Mutating a minibinder against a Phenylobacterium globin

Target, a globin from Phenylobacterium sp.: MNSQAILDSLELVADRCEDPAPQVYERLFARYPETEALFVGDKRGAARGQMLRQATETLLDYLGPNIYAANFLKAELRNHDDIGVPGEIFPRFYQAMAEAFADILGEDWTPDMQGAWNDLTAQVEQIVQGEPQTI

Starting binder: MLEKVLKSIKGNLEFIRENSKSPEEATKLLAMLYEKLALTPEIFLDMGELTEKEEKEIQKFIEEVKMLIAQQ

Folding the sequences together gives this model.
Amino acid sequence: MNSQAILDSLELVADRCEDPAPQVYERLFARYPETEALFVGDKRGAARGQMLRQATETLLDYLGPNIYAANFLKAELRNHDDIGVPGEIFPRFYQAMAEAFADILGEDWTPDMQGAWNDLTAQVEQIVQGEPQTI
Amino acid sequence: MLEKVLKSIKGNLEFIRENSKSPEEATKLLAMLYEKLALTPEIFLDMGELTEKEEKEIQKFIEEVKMLIAQQ
Repeated sequence: MNSQAILDSLELVADRCEDPAPQVYERLFARYPETEALFVGDKRGAARGQMLRQATETLLDYLGPNIYAANFLKAELRNHDDIGVPGEIFPRFYQAMAEAFADILGEDWTPDMQGAWNDLTAQVEQIVQGEPQTI
Repeated sequence: MLEKVLKSIKGNLEFIRENSKSPEEATKLLAMLYEKLALTPEIFLDMGELTEKEEKEIQKFIEEVKMLIAQQ
């Protein structure tokens, strides 16, 4: 895993975009329109912003000390299933993050960044879809 | 929708209790849950979908999570 490419992309996004959440959710909703209804009450975007912040913090934990990331992702899969989000769709949020960040960075989005984000999103999918069937 | 959210919160608490491998992990997972809980009544109250009983039930979960965090 090229963790530095992930960190570099996050730093550049922060430099160029005060709030990437609208772009992330625009891509999620375009691919999965059924998810938009879940945010009808989030008129100011606070829940959407919190979700992106928590997703980002979780990825940083995964790439660093890896204290809680796997269990957070598993808990979030379960939480989303409880409110009707299919398990196949839940990890697509992290793909939407990568796609939005690539769009924000444009020509500064490097092949190393693309490869690193592909690896990271694949690992997120593996964590939530490869969970042992204990429950 | 609110019933599904409350069931999800209870399940999340059980998951954290059963699956955390250290007090540090449990604390971080509980903090993440607390942040979501703090936003839940605001969102549903703005929509006019929250009864007085439901609001009190949510506040009880918020206090439970705060106490669990303090116990870590």

All structures and binding outcomes here were computed, not measured.

1. Mutating threonine 40 to isoleucine, leucine 45 to alanine and isoleucine 58 to valine seemed to leave predicted affinity higher than at the start. These positions, in the binder's second and third helices, made no steady target contact before or after. Binder Asp46 gained a backbone hydrogen bond to target Lys43, but the contacts did not clearly explain the improvement. This variant became the template, the best design so far and the base for further mutations.

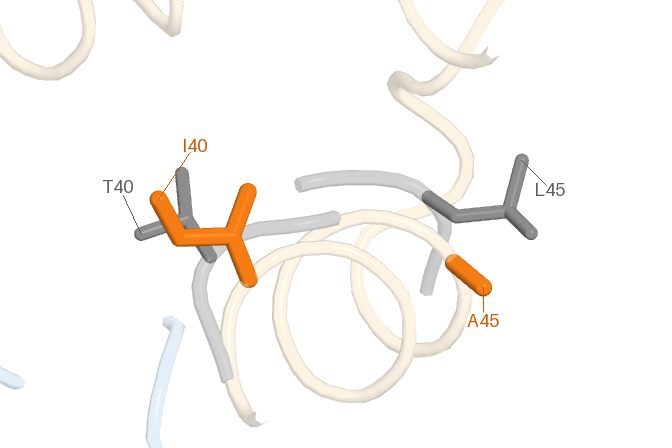
Threonine 40 to isoleucine and leucine 45 to alanine, with old side chains gray and new ones orange; target residues, blue in close-ups, are too distant to appear. Here and below, any dashes link polar atoms that lie close in one sampled model; the text goes by what most predictions agree on, which may be fewer bonds.

2. The binder bearing glutamate 35 to asparagine and glutamate 42 to lysine was predicted to perform like the template, which was kept. Asn35 gave up hydrogen bonds to target Gln50 and Gln54, and Lys42 lost the salt bridge to target Arg44. Neither second-helix glutamate therefore seemed essential.

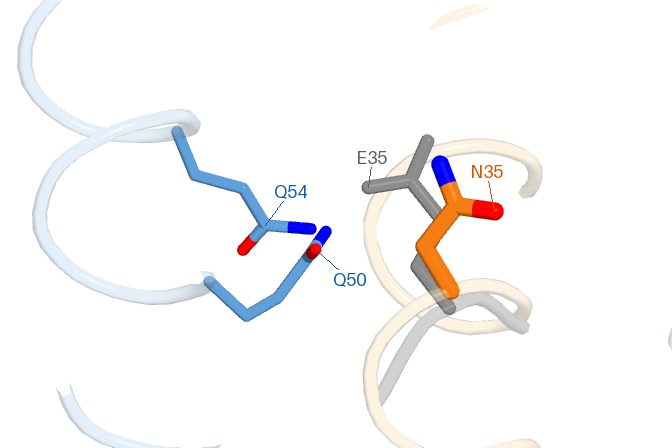
Glutamate 35 to asparagine, with target Gln50 and Gln54.

3. Following glutamate 24 to tyrosine, methionine 32 to glutamine and glutamate 35 to threonine, the complex showed impaired predicted binding. Tyr24 still lay against target Ile67, Thr35 hydrogen-bonded to target Gln50 and Gln54, and Gln32 added hydrogen bonds to target Gln54, Glu57 and Tyr68. These may not have repaid the cost of stripping water from an amide beside aromatic rings, though no mutation was tested alone.

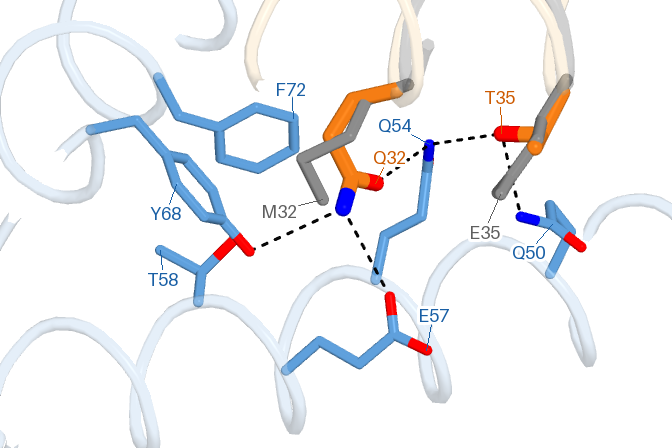
Methionine 32 to glutamine and glutamate 35 to threonine, with target Gln50, Gln54, Glu57 and Tyr68.

4. Carrying isoleucine 43 to leucine and aspartate 46 to histidine, the binder was unchanged from the template in predicted binding. Late in the second helix, Leu43 kept contact with target Ala47 and reached Asp42. His46 rested on target Lys43, losing the salt bridge to Arg44. New contacts, including a salt bridge from binder Lys28 to target Glu57, may have compensated. Neither mutation was retained.

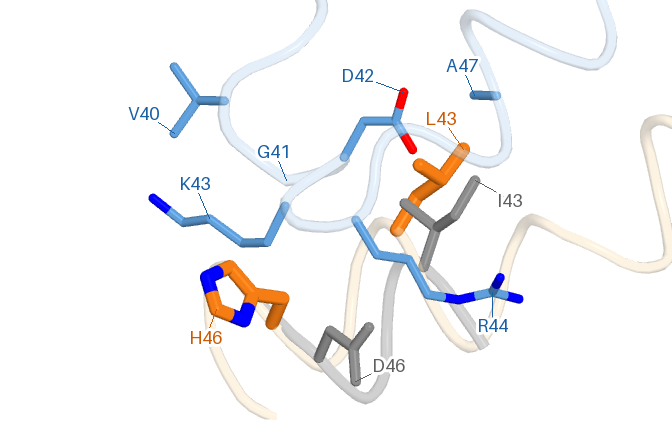
Isoleucine 43 to leucine and aspartate 46 to histidine, with target Asp42, Lys43, Arg44 and Ala47.

5. With the template as the baseline, glutamate 25 to glycine and leucine 39 to isoleucine sharply lowered predicted affinity. Glu25 had lain against target Ile67, Tyr68 and Asn71, hydrogen-bonding to the last. Glycine lost nearly all of that, and it also tends to destabilize helices. Ile39 merely traded target Ala46 for Ala47, making glycine the likelier cause.

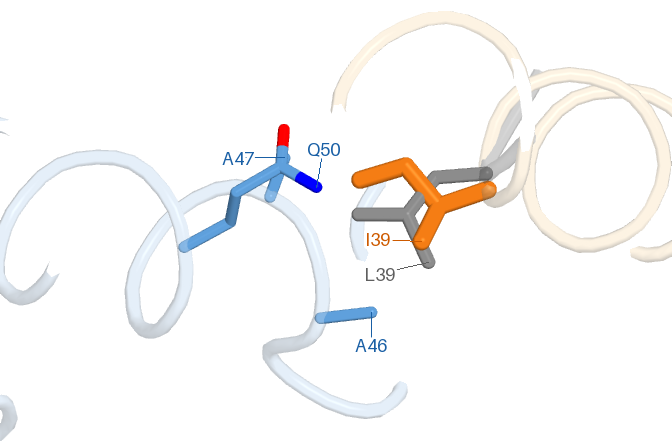
Leucine 39 to isoleucine, with target Ala46, Ala47 and Gln50.

6. Glutamate 25 to histidine with leucine 29 to tryptophan appeared to leave predicted affinity far below the template's. The binder could not be placed reliably, so its new contacts were unknown. Leu29 had nestled among target Tyr68, Asn71 and Phe72, where tryptophan may have been too bulky, but losing Glu25 could also have mattered.

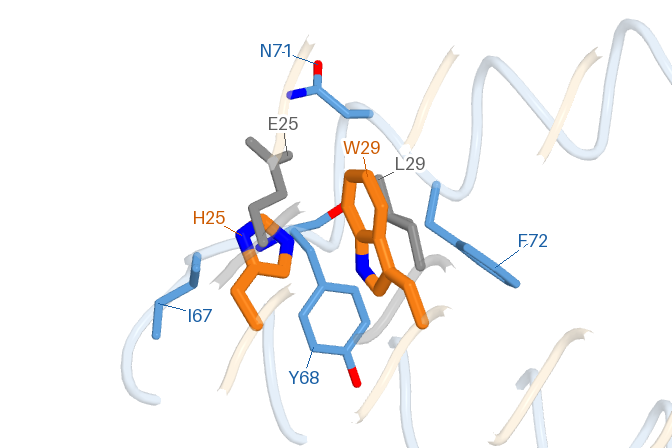
Glutamate 25 to histidine and leucine 29 to tryptophan, with target Ile67, Tyr68, Asn71 and Phe72.

7. The binder bearing asparagine 12 to methionine and lysine 28 to histidine outperformed the template in predicted binding. In the first helix, Asn12 had touched only target Asn79, whereas Met12 also reached Phe72 and Ala75. His28 kept the contact with target Tyr68, and binder Lys36 newly engaged target Gln54 and Phe72. Better coverage of that nonpolar patch was a plausible explanation. Both mutations entered the template.

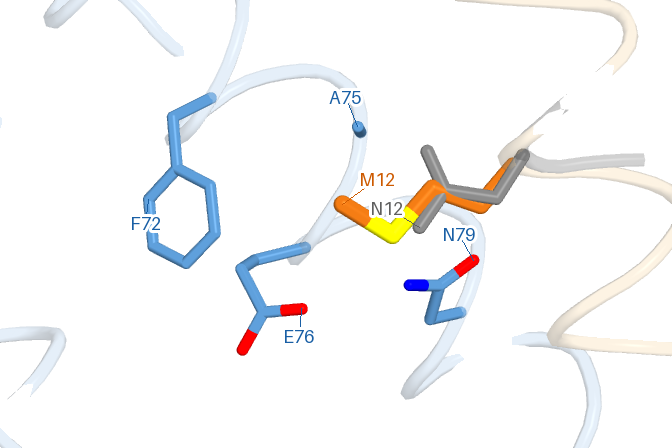
Asparagine 12 to methionine, with target Phe72, Ala75, Glu76 and Asn79.

8. Following isoleucine 9 to tyrosine and leucine 37 to valine, the complex showed improved predicted binding. Unlike isoleucine, Tyr9 reached target Asn79, taking over from binder Met12, while binder Ser8 gained a hydrogen bond to target Asp82. Tyrosine's long, partly polar side chain may have suited this polar surface, although Val37, still without steady target contact, could have helped indirectly. Both were carried forward.

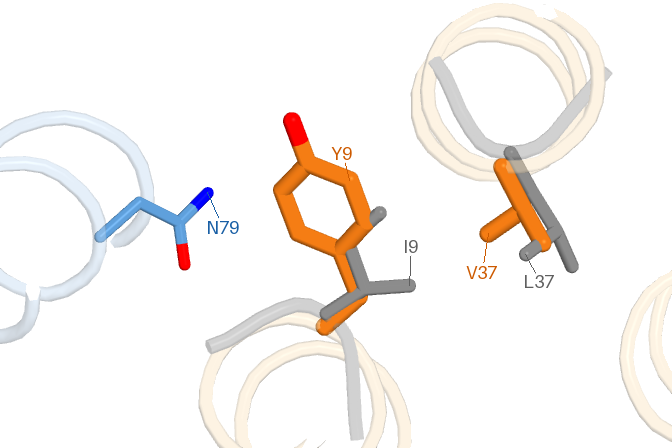
Isoleucine 9 to tyrosine and leucine 37 to valine, with target Asn79.

9. Carrying leucine 29 to isoleucine and lysine 36 to glycine, the binder was severely impaired in predicted binding relative to the template. Ile29 kept leucine's partners. Gly36, midway along the second helix, lost lysine's salt bridge to target Glu76, hydrogen bond to Gln54 and packing against Phe72, which probably accounted for much of the drop.

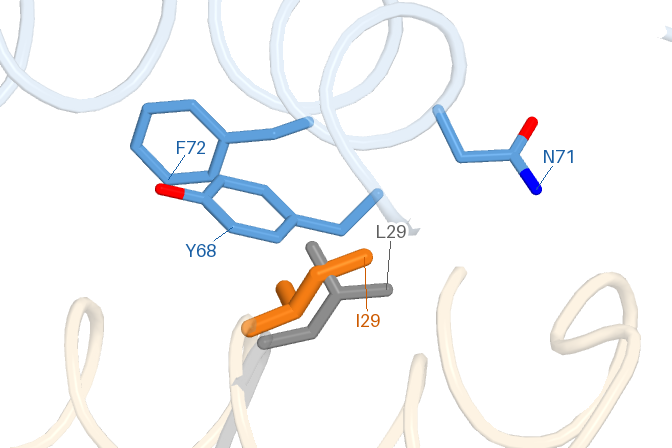
Leucine 29 to isoleucine, with target Tyr68, Asn71 and Phe72.

10. Against the template, serine 8 to lysine, leucine 29 to valine and glutamate 35 to lysine greatly lowered computed affinity. Lys8 lost the hydrogen bond to target Asp82, and Lys35 paired with target Glu57 where glutamate had by now paired with Arg53. Val29 kept the same neighbors but perhaps filled the space less well. Binder Phe15 and Asn19 also let go of target Asn71, so no single cause stood out.

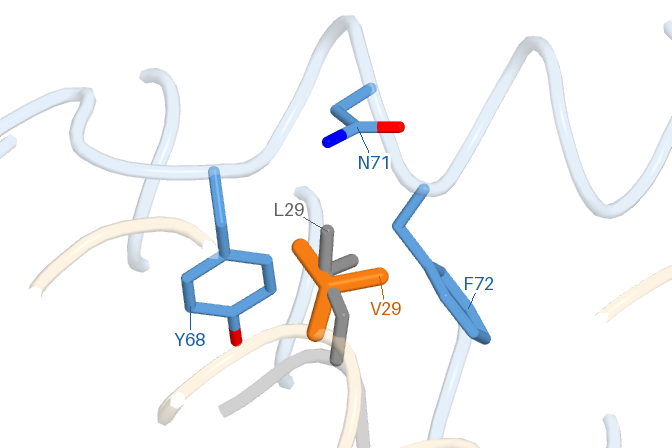
Leucine 29 to valine, with target Tyr68, Asn71 and Phe72.

11. Phenylalanine 15 to asparagine with glutamate 35 to arginine seemed to leave predicted affinity where it was, and the template stayed. Asn15 lost the ring's contacts with target Asn71, Lys74 and Ala75. Arg35 formed a salt bridge with target Glu57 but sat near the like-charged Arg53, mirroring glutamate's situation. Either the ring contributed little or the mutations offset each other.

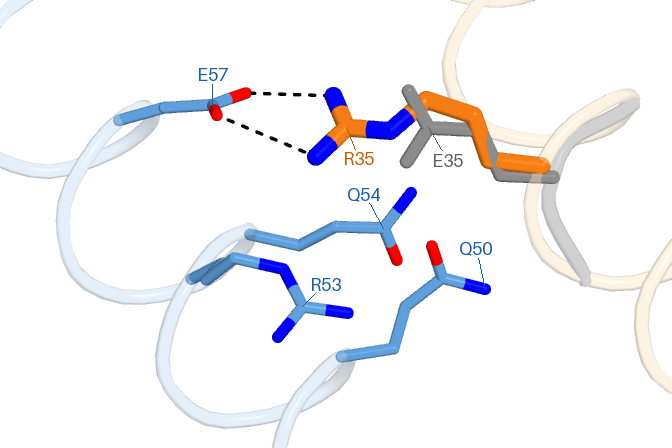
Glutamate 35 to arginine, with target Gln50, Arg53, Gln54 and Glu57.

12. The binder bearing lysine 36 to asparagine and isoleucine 43 to tryptophan was predicted to underperform the template by a wide margin. Asn36 hydrogen-bonded to target Gln50 and Gln54 but missed Glu76 and Phe72, suggesting that a short, neutral side chain could not replace lysine. Trp43 may have added to the loss, touching target Gly41 instead of Asp42 and Ala47.

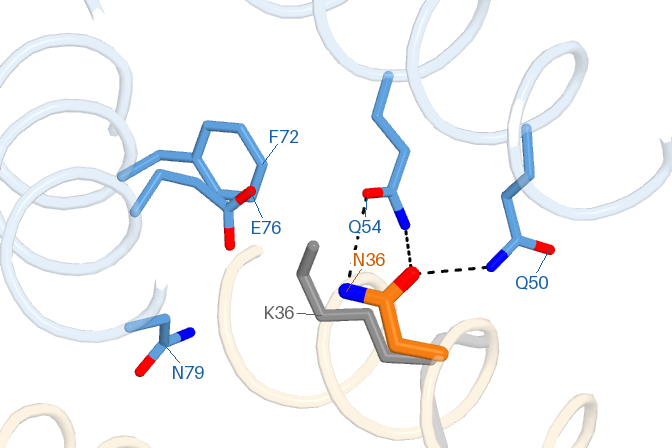
Lysine 36 to asparagine, with target Gln50, Gln54, Phe72 and Glu76.

13. Following leucine 29 to phenylalanine and lysine 36 to arginine, the complex showed strongly impaired predicted binding. Phe29 exchanged target Tyr68 for Ala75. Arg36 preserved the links to target Glu76 and Gln54 but no longer lay against Phe72. Keeping the charge was apparently insufficient, which pointed to shape at one or both positions.

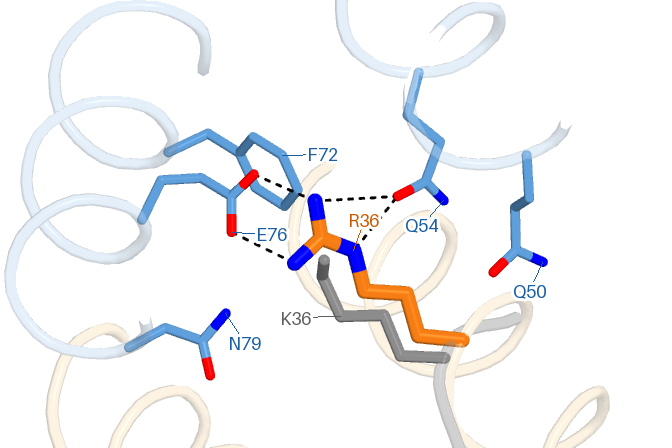
Lysine 36 to arginine, with target Gln54, Phe72 and Glu76.

14. Carrying methionine 32 to tryptophan and glutamate 35 to leucine, the binder was weaker than the template in modelled binding. Trp32 still covered target Tyr68 and Phe72 but lost the backbone hydrogen bond to Gln54. Leu35 gave up the polar links to target Arg53 and Gln54, and binder Lys36 also lost its bond to Gln54. Disturbing that network may have been the cost.

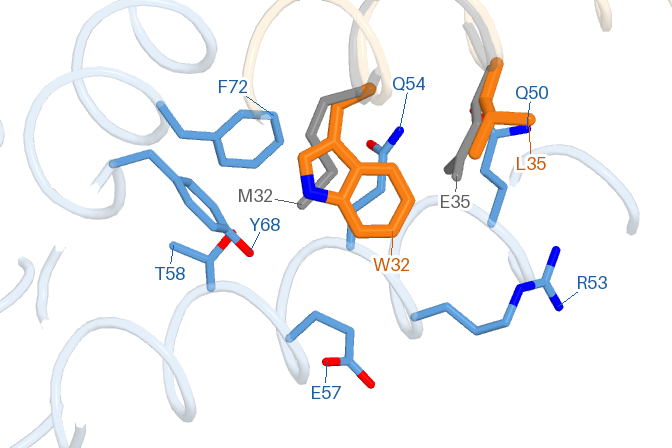
Methionine 32 to tryptophan and glutamate 35 to leucine, with target Arg53, Gln54, Tyr68 and Phe72.

15. With the template as the baseline, serine 8 to glutamate and histidine 28 to leucine lowered predicted affinity. Glu8 lost serine's hydrogen bonds to target Asn79 and Asp82, possibly because the aspartate repelled it. Leu28 kept contact with target Tyr68 and added Ile67, leaving position 8 the stronger suspect.

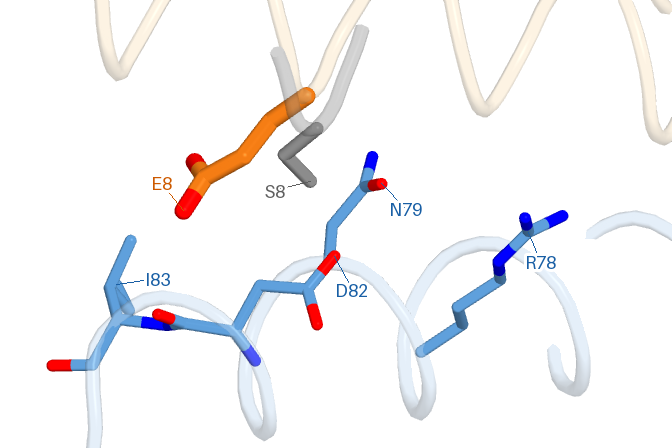
Serine 8 to glutamate, with target Asn79, Asp82 and Ile83.

16. Methionine 32 to lysine with leucine 39 to isoleucine appeared to leave predicted affinity unchanged, and neither was adopted. Lys32 kept methionine's contacts with target Gln54, Tyr68 and Phe72 and added a salt bridge to Glu57, its flexible hydrocarbon stem presumably standing in for methionine. Ile39 lost target Ala46 yet was tolerated, further implicating glycine in variant 5.

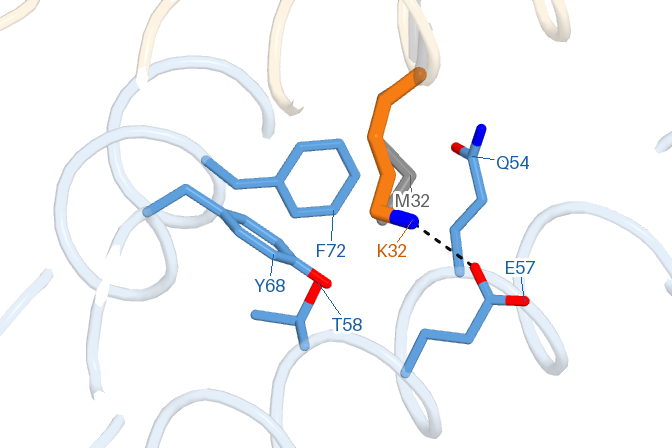
Methionine 32 to lysine, with target Gln54, Glu57, Tyr68 and Phe72.

The best design was variant 8, which included the mutations of variants 1 and 7. It had a confidently modelled interface and was predicted to bind far better than the start.

Final binder: MLEKVLKSYKGMLEFIRENSKSPEEATHLLAMLYEKVALIPEIFADMGELTEKEEKEVQKFIEEVKMLIAQQ

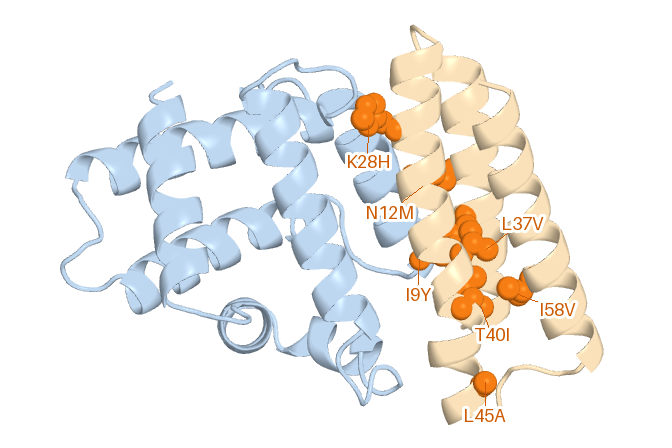
The final complex, with the target pale blue, the binder pale orange and the mutated side chains as orange spheres.

The predictions favored a second helix that covered target Tyr68, Asn71 and Phe72, using glutamate at binder position 25, leucine at 29 and a flexible chain with a nonpolar stretch, methionine or lysine, at 32. At 36 they favored lysine, which linked target Gln54, Phe72 and Glu76. In the first helix, they favored a small hydrogen-bonding serine at 8 near target Asp82, tyrosine at 9 against Asn79, and methionine at 12 over Phe72 and Ala75. Binder positions 15, 35, 39, 42, 43 and 46 each tolerated at least one replacement.

The predictions argued against removing binder Glu25, reshaping Leu29, replacing Lys36 even with arginine, putting glutamine or tryptophan at 32, or placing a long charged side chain at 8. Because mutations always came in groups, these preferences for individual positions remained inferences.